# Reshaping a helical minibinder against a CBS domain protein

The starting design was a 71-residue minibinder that laid two helices against its target, a CBS domain-containing protein from an Armatimonadota bacterium.

Target sequence: MQVREIMTPDPVACTPEDRVVTAAKIMRERDCGAVPVVDSQDSRRVWGILTDRDIVLRVVARERDCLSTTVGECMTPDVFTVRPTDDVADVVQLMERQQIRRVPVVEEGDLLVGIVATADQARRLHDDQVVAELFEDVSAPEPVAIGAGGQ

Starting binder sequence: SPFTMDDVENEEDFQRLMMISFRRYRRAYKRALRENGGELSEELAEELFDENLERTERFKEEFREKMERRQ

Backbone model:
Amino acid sequence: MQVREIMTPDPVACTPEDRVVTAAKIMRERDCGAVPVVDSQDSRRVWGILTDRDIVLRVVARERDCLSTTVGECMTPDVFTVRPTDDVADVVQLMERQQIRRVPVVEEGDLLVGIVATADQARRLHDDQVVAELFEDVSAPEPVAIGAGGQ
Amino acid sequence: SPFTMDDVENEEDFQRLMMISFRRYRRAYKRALRENGGELSEELAEELFDENLERTERFKEEFREKMERRQ
Repeated sequence: MQVREIMTPDPVACTPEDRVVTAAKIMRERDCGAVPVVDSQDSRRVWGILTDRDIVLRVVARERDCLSTTVGECMTPDVFTVRPTDDVADVVQLMERQQIRRVPVVEEGDLLVGIVATADQARRLHDDQVVAELFEDVSAPEPVAIGAGGQ
Repeated sequence: SPFTMDDVENEEDFQRLMMISFRRYRRAYKRALRENGGELSEELAEELFDENLERTERFKEEFREKMERRQ
């Protein structure tokens, strides 16, 4: 199963020039703890990520003004990314190993095209598809040899 | 020639300067990752962050002073 099948397409992102409060409002509205940061809304090349932890540790705990501090001043300028064609099981393992809850999905040139939510959600979606496939196999008609014997 | 605080006349120019600072920070961070096998110690990551913070706080102060002089 590929990442594109479970990802949220066209995610909301911010830019380094956005104020931190803009990113915090996105986190509240989308009920998430991380926002991808792109170089611009026109090009949407992923440059990093801003987390609620970044805001707490780099803005609030440093007694900086959240109304005037920009995303670029407090973000992490690197982020693990995955491709739409990547296998979901591999992405779940990456997210668990690295203790990350959201990972941007990018195409060629780091173009932001999606986001994968928490490792538990990604694993759950993958497991549901595997269970559905197994259920289809169990529900399939008996092999022709067995059915022929019943005749 | 490089774009500097001397070239900043308004908010748009200031945001351009801040973006240049961020790009410098990002490049330094990526270089440090390569030189350290794809991982940074907390100390080195904090040092890179603090360098950008000090630079951008200085730019903010200079911009505020420059705009006050124009009143």

All structures and effects on binding described here came from computational prediction, not laboratory measurement.

On the binder's first helix, Met19, Phe22, Arg23 and Arg26 gathered around the target's Trp47, a strand residue, while Tyr25 and Tyr29 lay against a target loop at Pro77. On the second helix, Phe49 rested on the target's Arg58, Arg62 and Cys74. Salt bridges joined the binder's Lys30 to the target's Asp78, Glu46 and Asp50 to its Arg62, Glu57 to its Arg64, and Lys60 to its Glu73.

## Round 1: F49Y

Predicted binding deteriorated after F49Y, on the second helix. The tyrosine kept the phenylalanine's contacts with the target's Arg58, Arg62 and Cys74, and added hydrogen bonds to Arg64 and the Arg58 backbone. These may not have repaid the cost of taking a hydroxyl out of water, though the contacts alone did not explain the loss. Phe49 stayed.

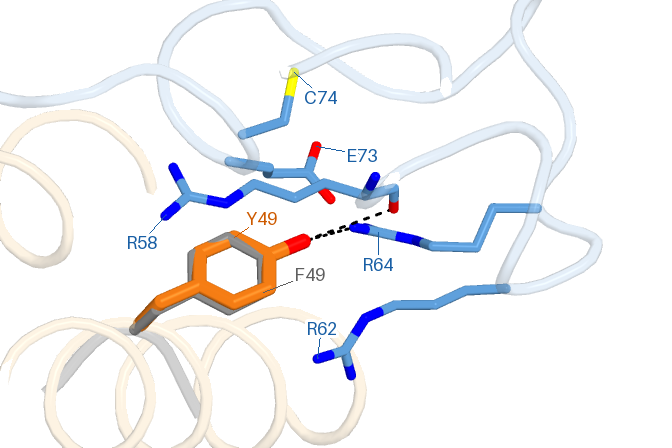
F49Y near the target's Arg58, Arg62, Arg64 and Cys74, with the old side chain gray, the new one orange and target residues blue. In every panel, a dashed line is a polar contact in that particular model; the text goes by what most predictions agree on, which may be fewer bonds.

## Round 2: Y25N

Given Y25N, on the first helix, the model expected essentially unaltered binding. The tyrosine had leaned on the target's Pro77, which the shorter asparagine only grazed, and the binder's Lys30 lost its salt bridge to Asp78. Neither contact seemed decisive at this stage, and the replacement was not kept.

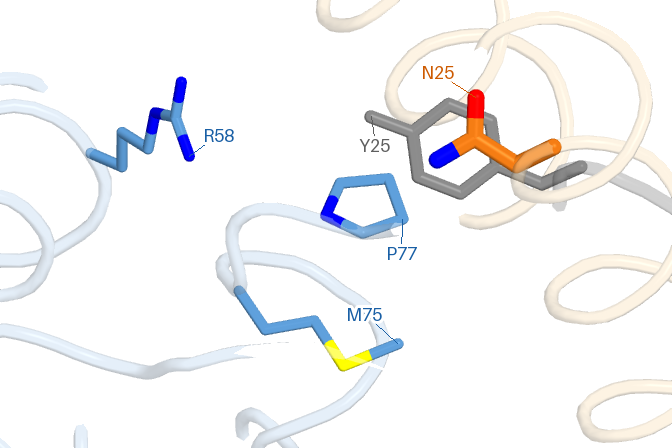
Y25N beside the target's Met75 and Pro77.

## Round 3: R26Y

Predicted binding strength for the R26Y variant seemed about level with the best design so far. Arg26 had spanned the target's Trp47 and Pro77, whereas tyrosine met only Trp47. The binder's Met18 left the target's Glu73 and the Lys30 salt bridge disappeared, but its Asn52 gained a hydrogen bond to the target's Gly72 backbone. Gains and losses may have cancelled. Arg26 remained.

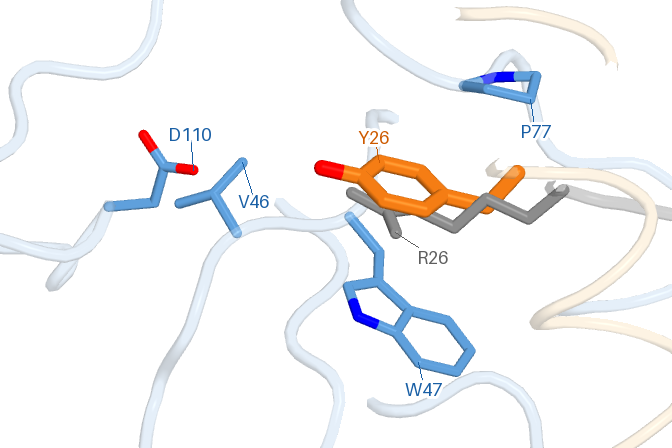
R26Y near the target's Trp47 and Pro77.

## Round 4: M19V

Binding was predicted to deteriorate after M19V. From the first helix, the flexible methionine had stretched across the target's Pro16, Glu17 and Trp47. The short, branched valine reached only Glu17, probably leaving the nonpolar rings less well covered. Met19 was retained.

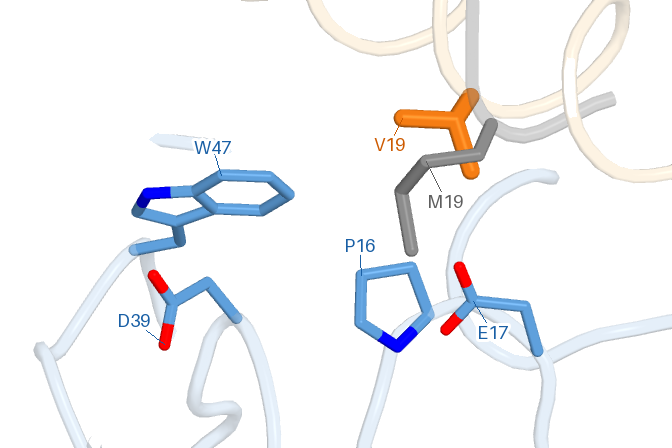
M19V among the target's Pro16, Glu17 and Trp47.

## Round 5: Q15E

With Q15E, the model expected improved binding. Gln15, on the first helix, had only brushed the target's Glu17, and glutamate put a like charge near it, which would normally be unfavorable. The local contacts therefore did not explain the gain. It may have come from the second helix, where the binder's Asn52 now formed hydrogen bonds to the backbone of the target's Gly72 and Glu73. Q15E was carried forward.

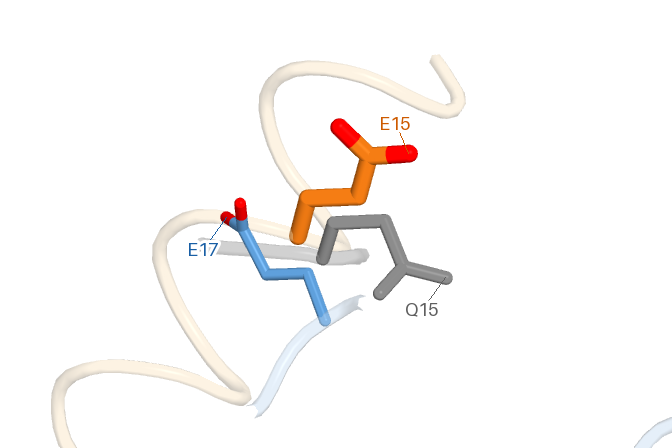
Q15E next to the target's Glu17.

## Round 6: T56I

Modelled binding strength for T56I was far lower than for the best design so far. Both threonine and isoleucine touched the target's Glu73 from the second helix, but isoleucine was bulkier and had no hydroxyl to offer an acidic neighbor. The binder's Phe22 shifted from Glu73 toward the target's Trp47 and Met75, and its Tyr25 lost a hydrogen bond it had by then made to the Met75 backbone. Thr56 stayed.

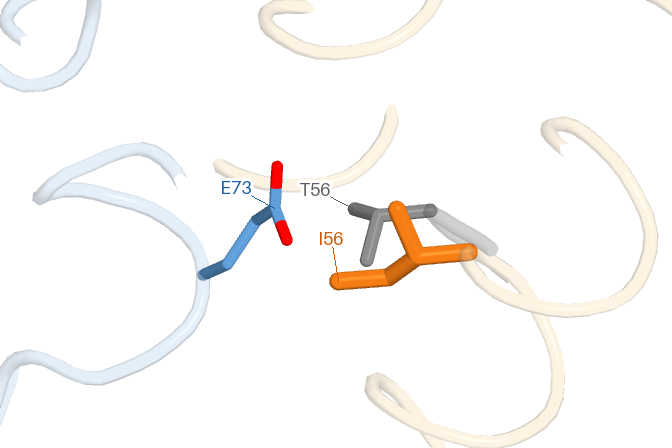
T56I against the target's Glu73.

## Round 7: T56Q

Predicted binding deteriorated sharply after T56Q. Glutamine made only glancing contact with the target's Glu73, where threonine had fitted closely. The binder's Tyr25 and Asn52 lost their hydrogen bonds to the target backbone at Met75 and Gly72, although Arg26 gained one at Pro77. Polarity alone was evidently insufficient, and the small size of Thr56 probably mattered too. It was kept.

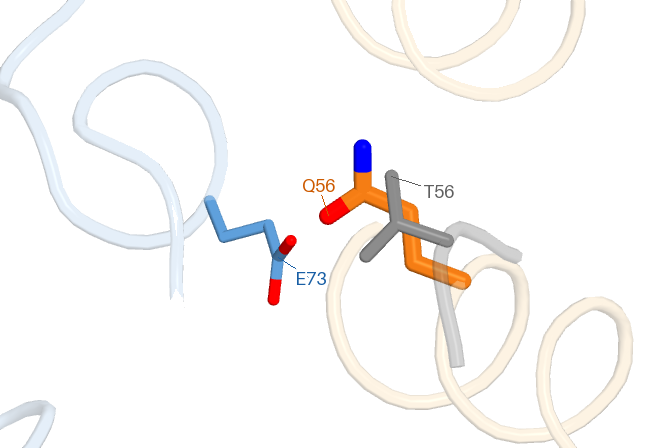
T56Q beside the target's Glu73.

## Round 8: R26M

Given R26M, the model expected greatly diminished binding. In the best design so far, Arg26 donated a hydrogen bond to the backbone of the target's Trp47, besides lying against Trp47 and Pro77. Methionine preserved the nonpolar contacts but could not supply that bond, and the binder's Asn52 also lost its bond to Gly72. The arginine's polar tip appeared to matter, and it stayed.

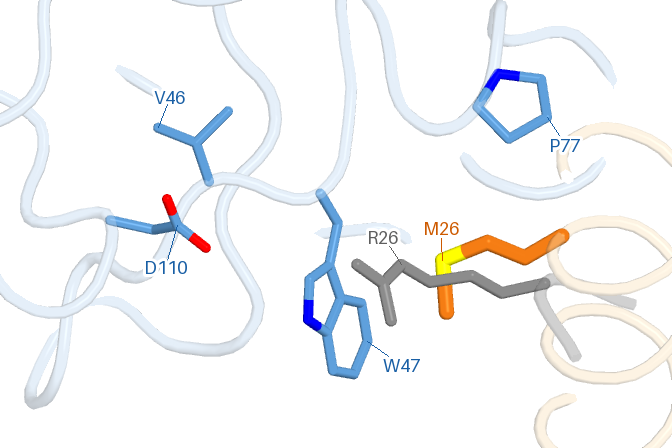
R26M by the target's Trp47 and Pro77.

## Round 9: R26F

Predicted binding strength for R26F was far below that of the best design so far. No reliable pose emerged, so no new contacts could be interpreted. Phenylalanine could not have reproduced the arginine's bond to the target's Trp47 backbone. The similar tyrosine had been tolerated, but it carried a hydroxyl and was tried before Q15E. Arg26 was retained.

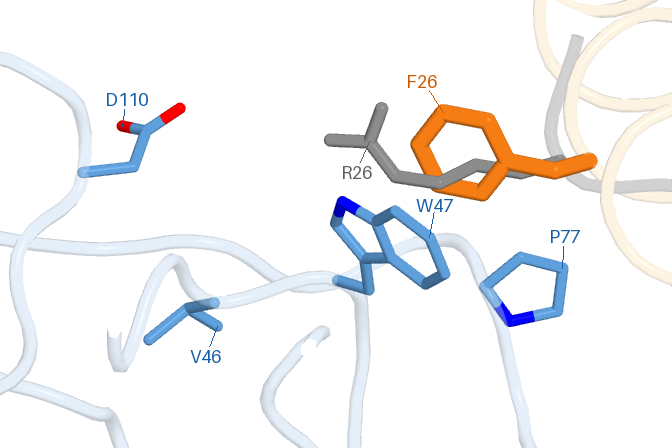
R26F with the target's Val46, Trp47 and Pro77.

## Round 10: Y25E and K30Q

Modelled binding deteriorated greatly after Y25E and K30Q together. The binder's Tyr25 had engaged the target's Pro77 and Met75 backbone, and Lys30 had paired with Asp78. The variant took a different pose, with Glu25 forming a salt bridge to the target's Arg28, while Gln30 bonded to the backbone of Arg28 and Glu29 and touched Asp31. Losing a ring and a positive charge may have loosened the original hold, but their effects could not be separated. Neither replacement was kept.

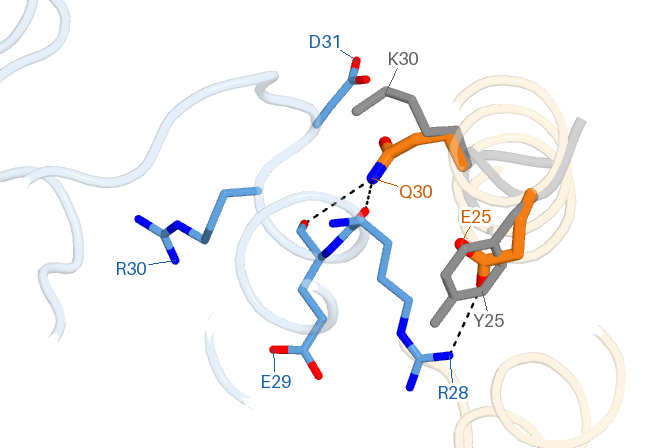
Y25E and K30Q near the target's Arg28, Glu29 and Asp31, with the old binder laid onto the new pose.

## Round 11: R26K

With R26K, the model expected diminished binding. Lysine kept the positive charge and the contacts with the target's Trp47 and Pro77, but missed the backbone hydrogen bond, and the binder's Lys30 lost its salt bridge. The decline was milder than with methionine, suggesting that a polar tip helped but that arginine's longer reach and broad guanidinium group served better. Arg26 stayed.

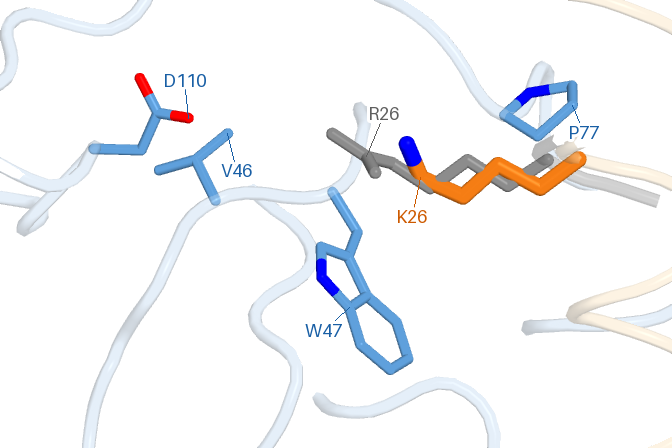
R26K alongside the target's Trp47 and Pro77.

## Round 12: M19E

Computed binding strength for M19E was far lower than for the best design so far. Glutamate still touched the target's Trp47 but gave up methionine's contacts with Pro16 and Glu17. As with valine, coverage shrank, and a negative charge near nonpolar rings and an acidic residue probably added to the cost. Met19 remained.

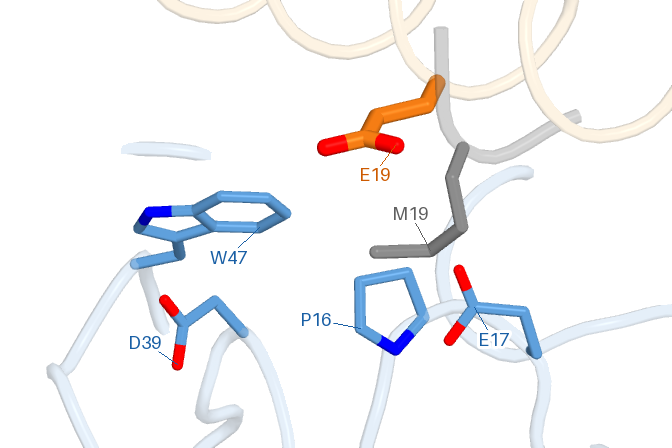
M19E near the target's Pro16, Glu17 and Trp47.

## Round 13: E57D

Predicted binding improved after E57D, on the second helix. Like glutamate, aspartate formed a salt bridge with the target's Arg64 while sitting close to the like-charged Glu73. The unchanged contacts did not explain the gain, although a shorter side chain might have had less freedom to lose on pairing. E57D was carried forward.

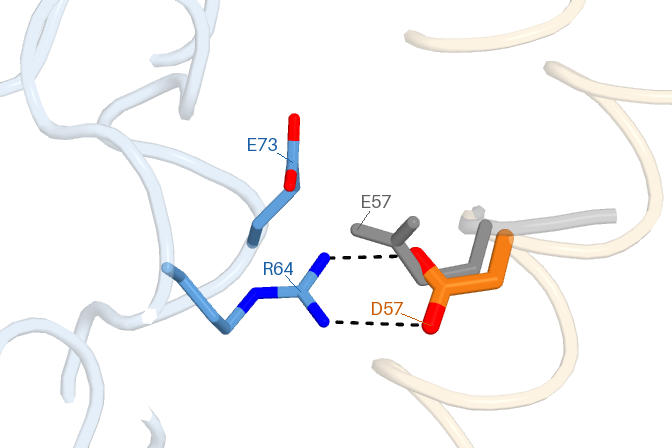
E57D with the target's Arg64 and Glu73.

## Round 14: F49L and L53F

Given F49L and L53F together, the model expected improved binding. The pair moved an aromatic ring one turn along the second helix. Leu49 kept the phenylalanine's contacts with the target's Arg58, Arg62 and Cys74. Leu53 had touched Arg62 and Arg64, whereas Phe53 spread across Arg64, Thr69, Glu73 and Cys74.

On the first helix, Met18 regained contact with the target's Glu73, Arg26 added a bond to the Pro77 backbone, and Lys30 settled against Asp78. The pair probably fitted the surface better, though neither replacement could be credited alone. Both were carried forward.

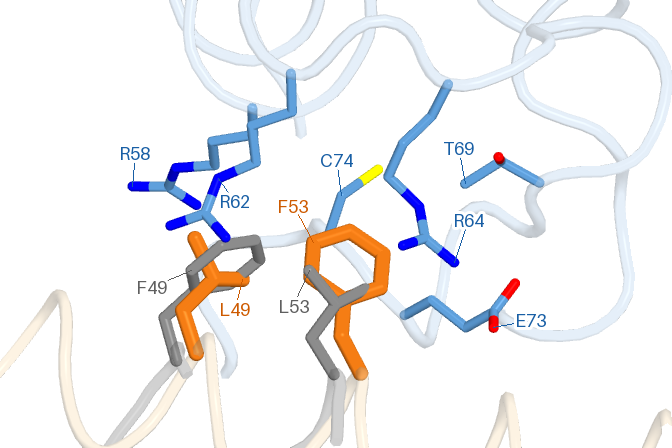
F49L and L53F against the target's Arg58, Arg62, Arg64, Thr69, Glu73 and Cys74.

## Round 15: E15M and F53L

Predicted binding strength with E15M and F53L was roughly level with the best design so far. Met15 rested on the target's Glu17, removing the like-charge pairing, while Leu53 touched Arg62 and Glu73 but lost the ring's contacts with Arg64, Thr69 and Cys74. The binder's Arg26 also lost its bond to Pro77. The replacements may have offset each other, or each mattered little. Neither was kept.

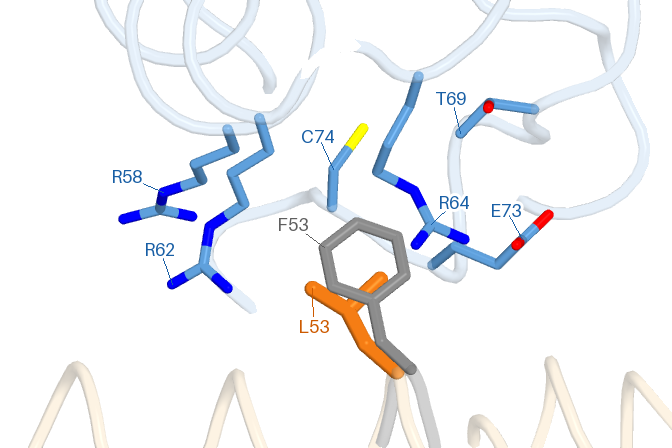
F53L near the target's Arg62, Arg64, Thr69, Glu73 and Cys74.

## Round 16: R26V and Y29I

Binding was predicted to deteriorate sharply after R26V and Y29I. Valine still touched the target's Trp47 and Pro77 but could not make arginine's bonds to their backbone. Tyr29 had covered the target's Thr76, Pro77 and Asp78, of which isoleucine reached only Pro77. The loss agreed with earlier nonpolar replacements at position 26, but either change could have contributed. Both were dropped.

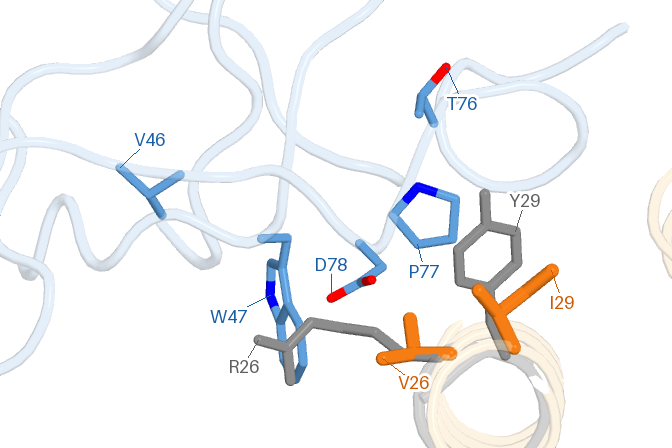
R26V and Y29I along the target's Trp47, Thr76, Pro77 and Asp78.

## Round 17: K30R

With K30R, the model expected largely unaltered binding. Lys30 had by now only rested against the target's Asp78, and arginine added a salt bridge to that contact, while the binder's Leu49 lost touch with Arg62. The bridge may have been worth little because water competes well for charged groups. Lys30 stayed.

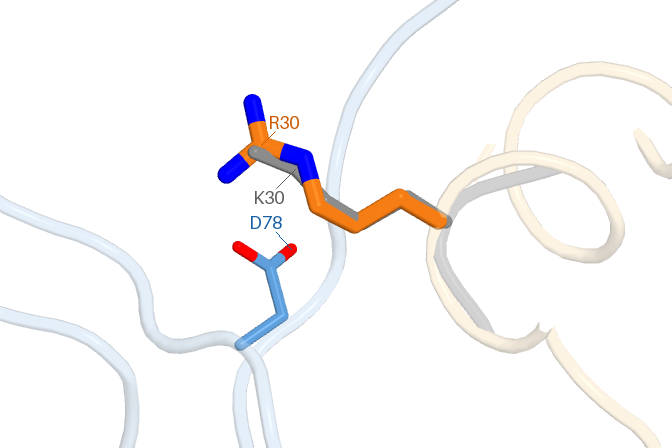
K30R beside the target's Asp78.

## Round 18: R26F

Modelled binding strength for R26F, now tried with Leu49, Phe53 and Asp57 in place, was far lower than for the best design so far. The ring lay against the target's Trp47 and Pro77, but arginine's hydrogen bonds to their backbone were gone. The binder's Lys30 also left Asp78, and Leu49 left Cys74. Nonpolar contact again seemed a poor substitute for those bonds, and Arg26 was retained.

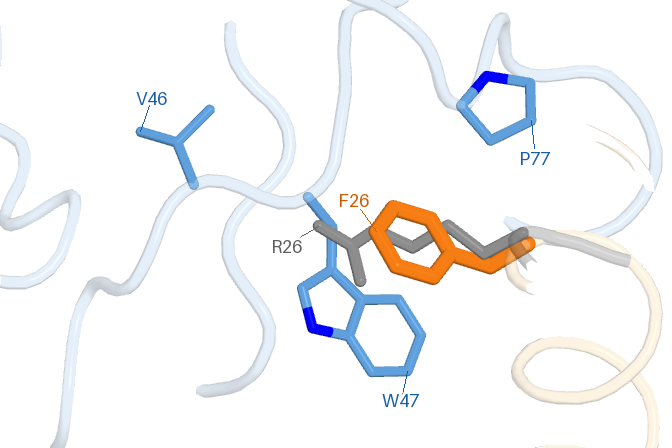
R26F next to the target's Val46, Trp47 and Pro77.

## The final design

The best design overall came from round 14 and carried Q15E, F49L, L53F and E57D. It was predicted to bind far better than the starting design, with a confidently modelled interface.

Final binder sequence: SPFTMDDVENEEDFERLMMISFRRYRRAYKRALRENGGELSEELAEELLDENFERTDRFKEEFREKMERRQ

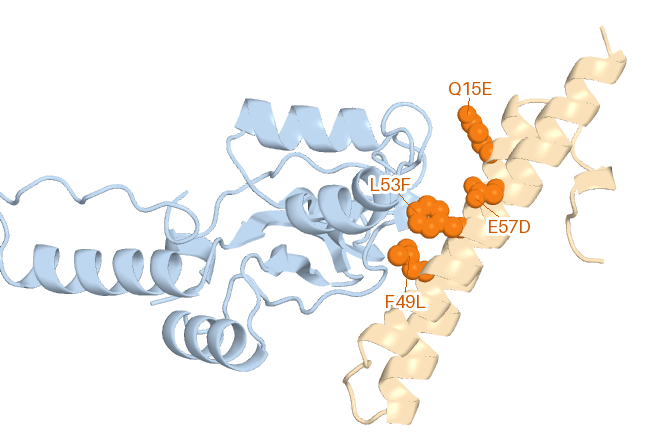
The final complex, with the target pale blue, the binder pale orange and side chains that differ from the start as orange spheres.

## What the target wanted from a binder

On the binder's first helix, the predictions favored arginine at position 26, bonding to the target backbone at Trp47 and Pro77. Only tyrosine matched it, in the starting background, while lysine and especially nonpolar side chains fell short. Position 19 favored a long, nonpolar methionine across the target's Pro16, Glu17 and Trp47. Phe22 and Tyr29 supplied further contact, though neither was varied alone. Glutamate was preferred to glutamine at 15 for unclear reasons, and position 30 accepted lysine or arginine.

On the second helix, the predictions favored the pairing of Leu49 and Phe53 around the target's Cys74, a small threonine at 56, which in the final design hydrogen-bonded to Glu73, and aspartate at 57 opposite Arg64. The binder's Asn52 bonded to the target backbone, while Glu46, Asp50 and Lys60 complemented the target's charges, all without being varied.

The predictions argued against a short or acidic residue at 19, larger side chains at 56, tyrosine at 49, and combining Y25E with K30Q. An added hydrogen bond or salt bridge was not, in itself, enough to improve predicted binding.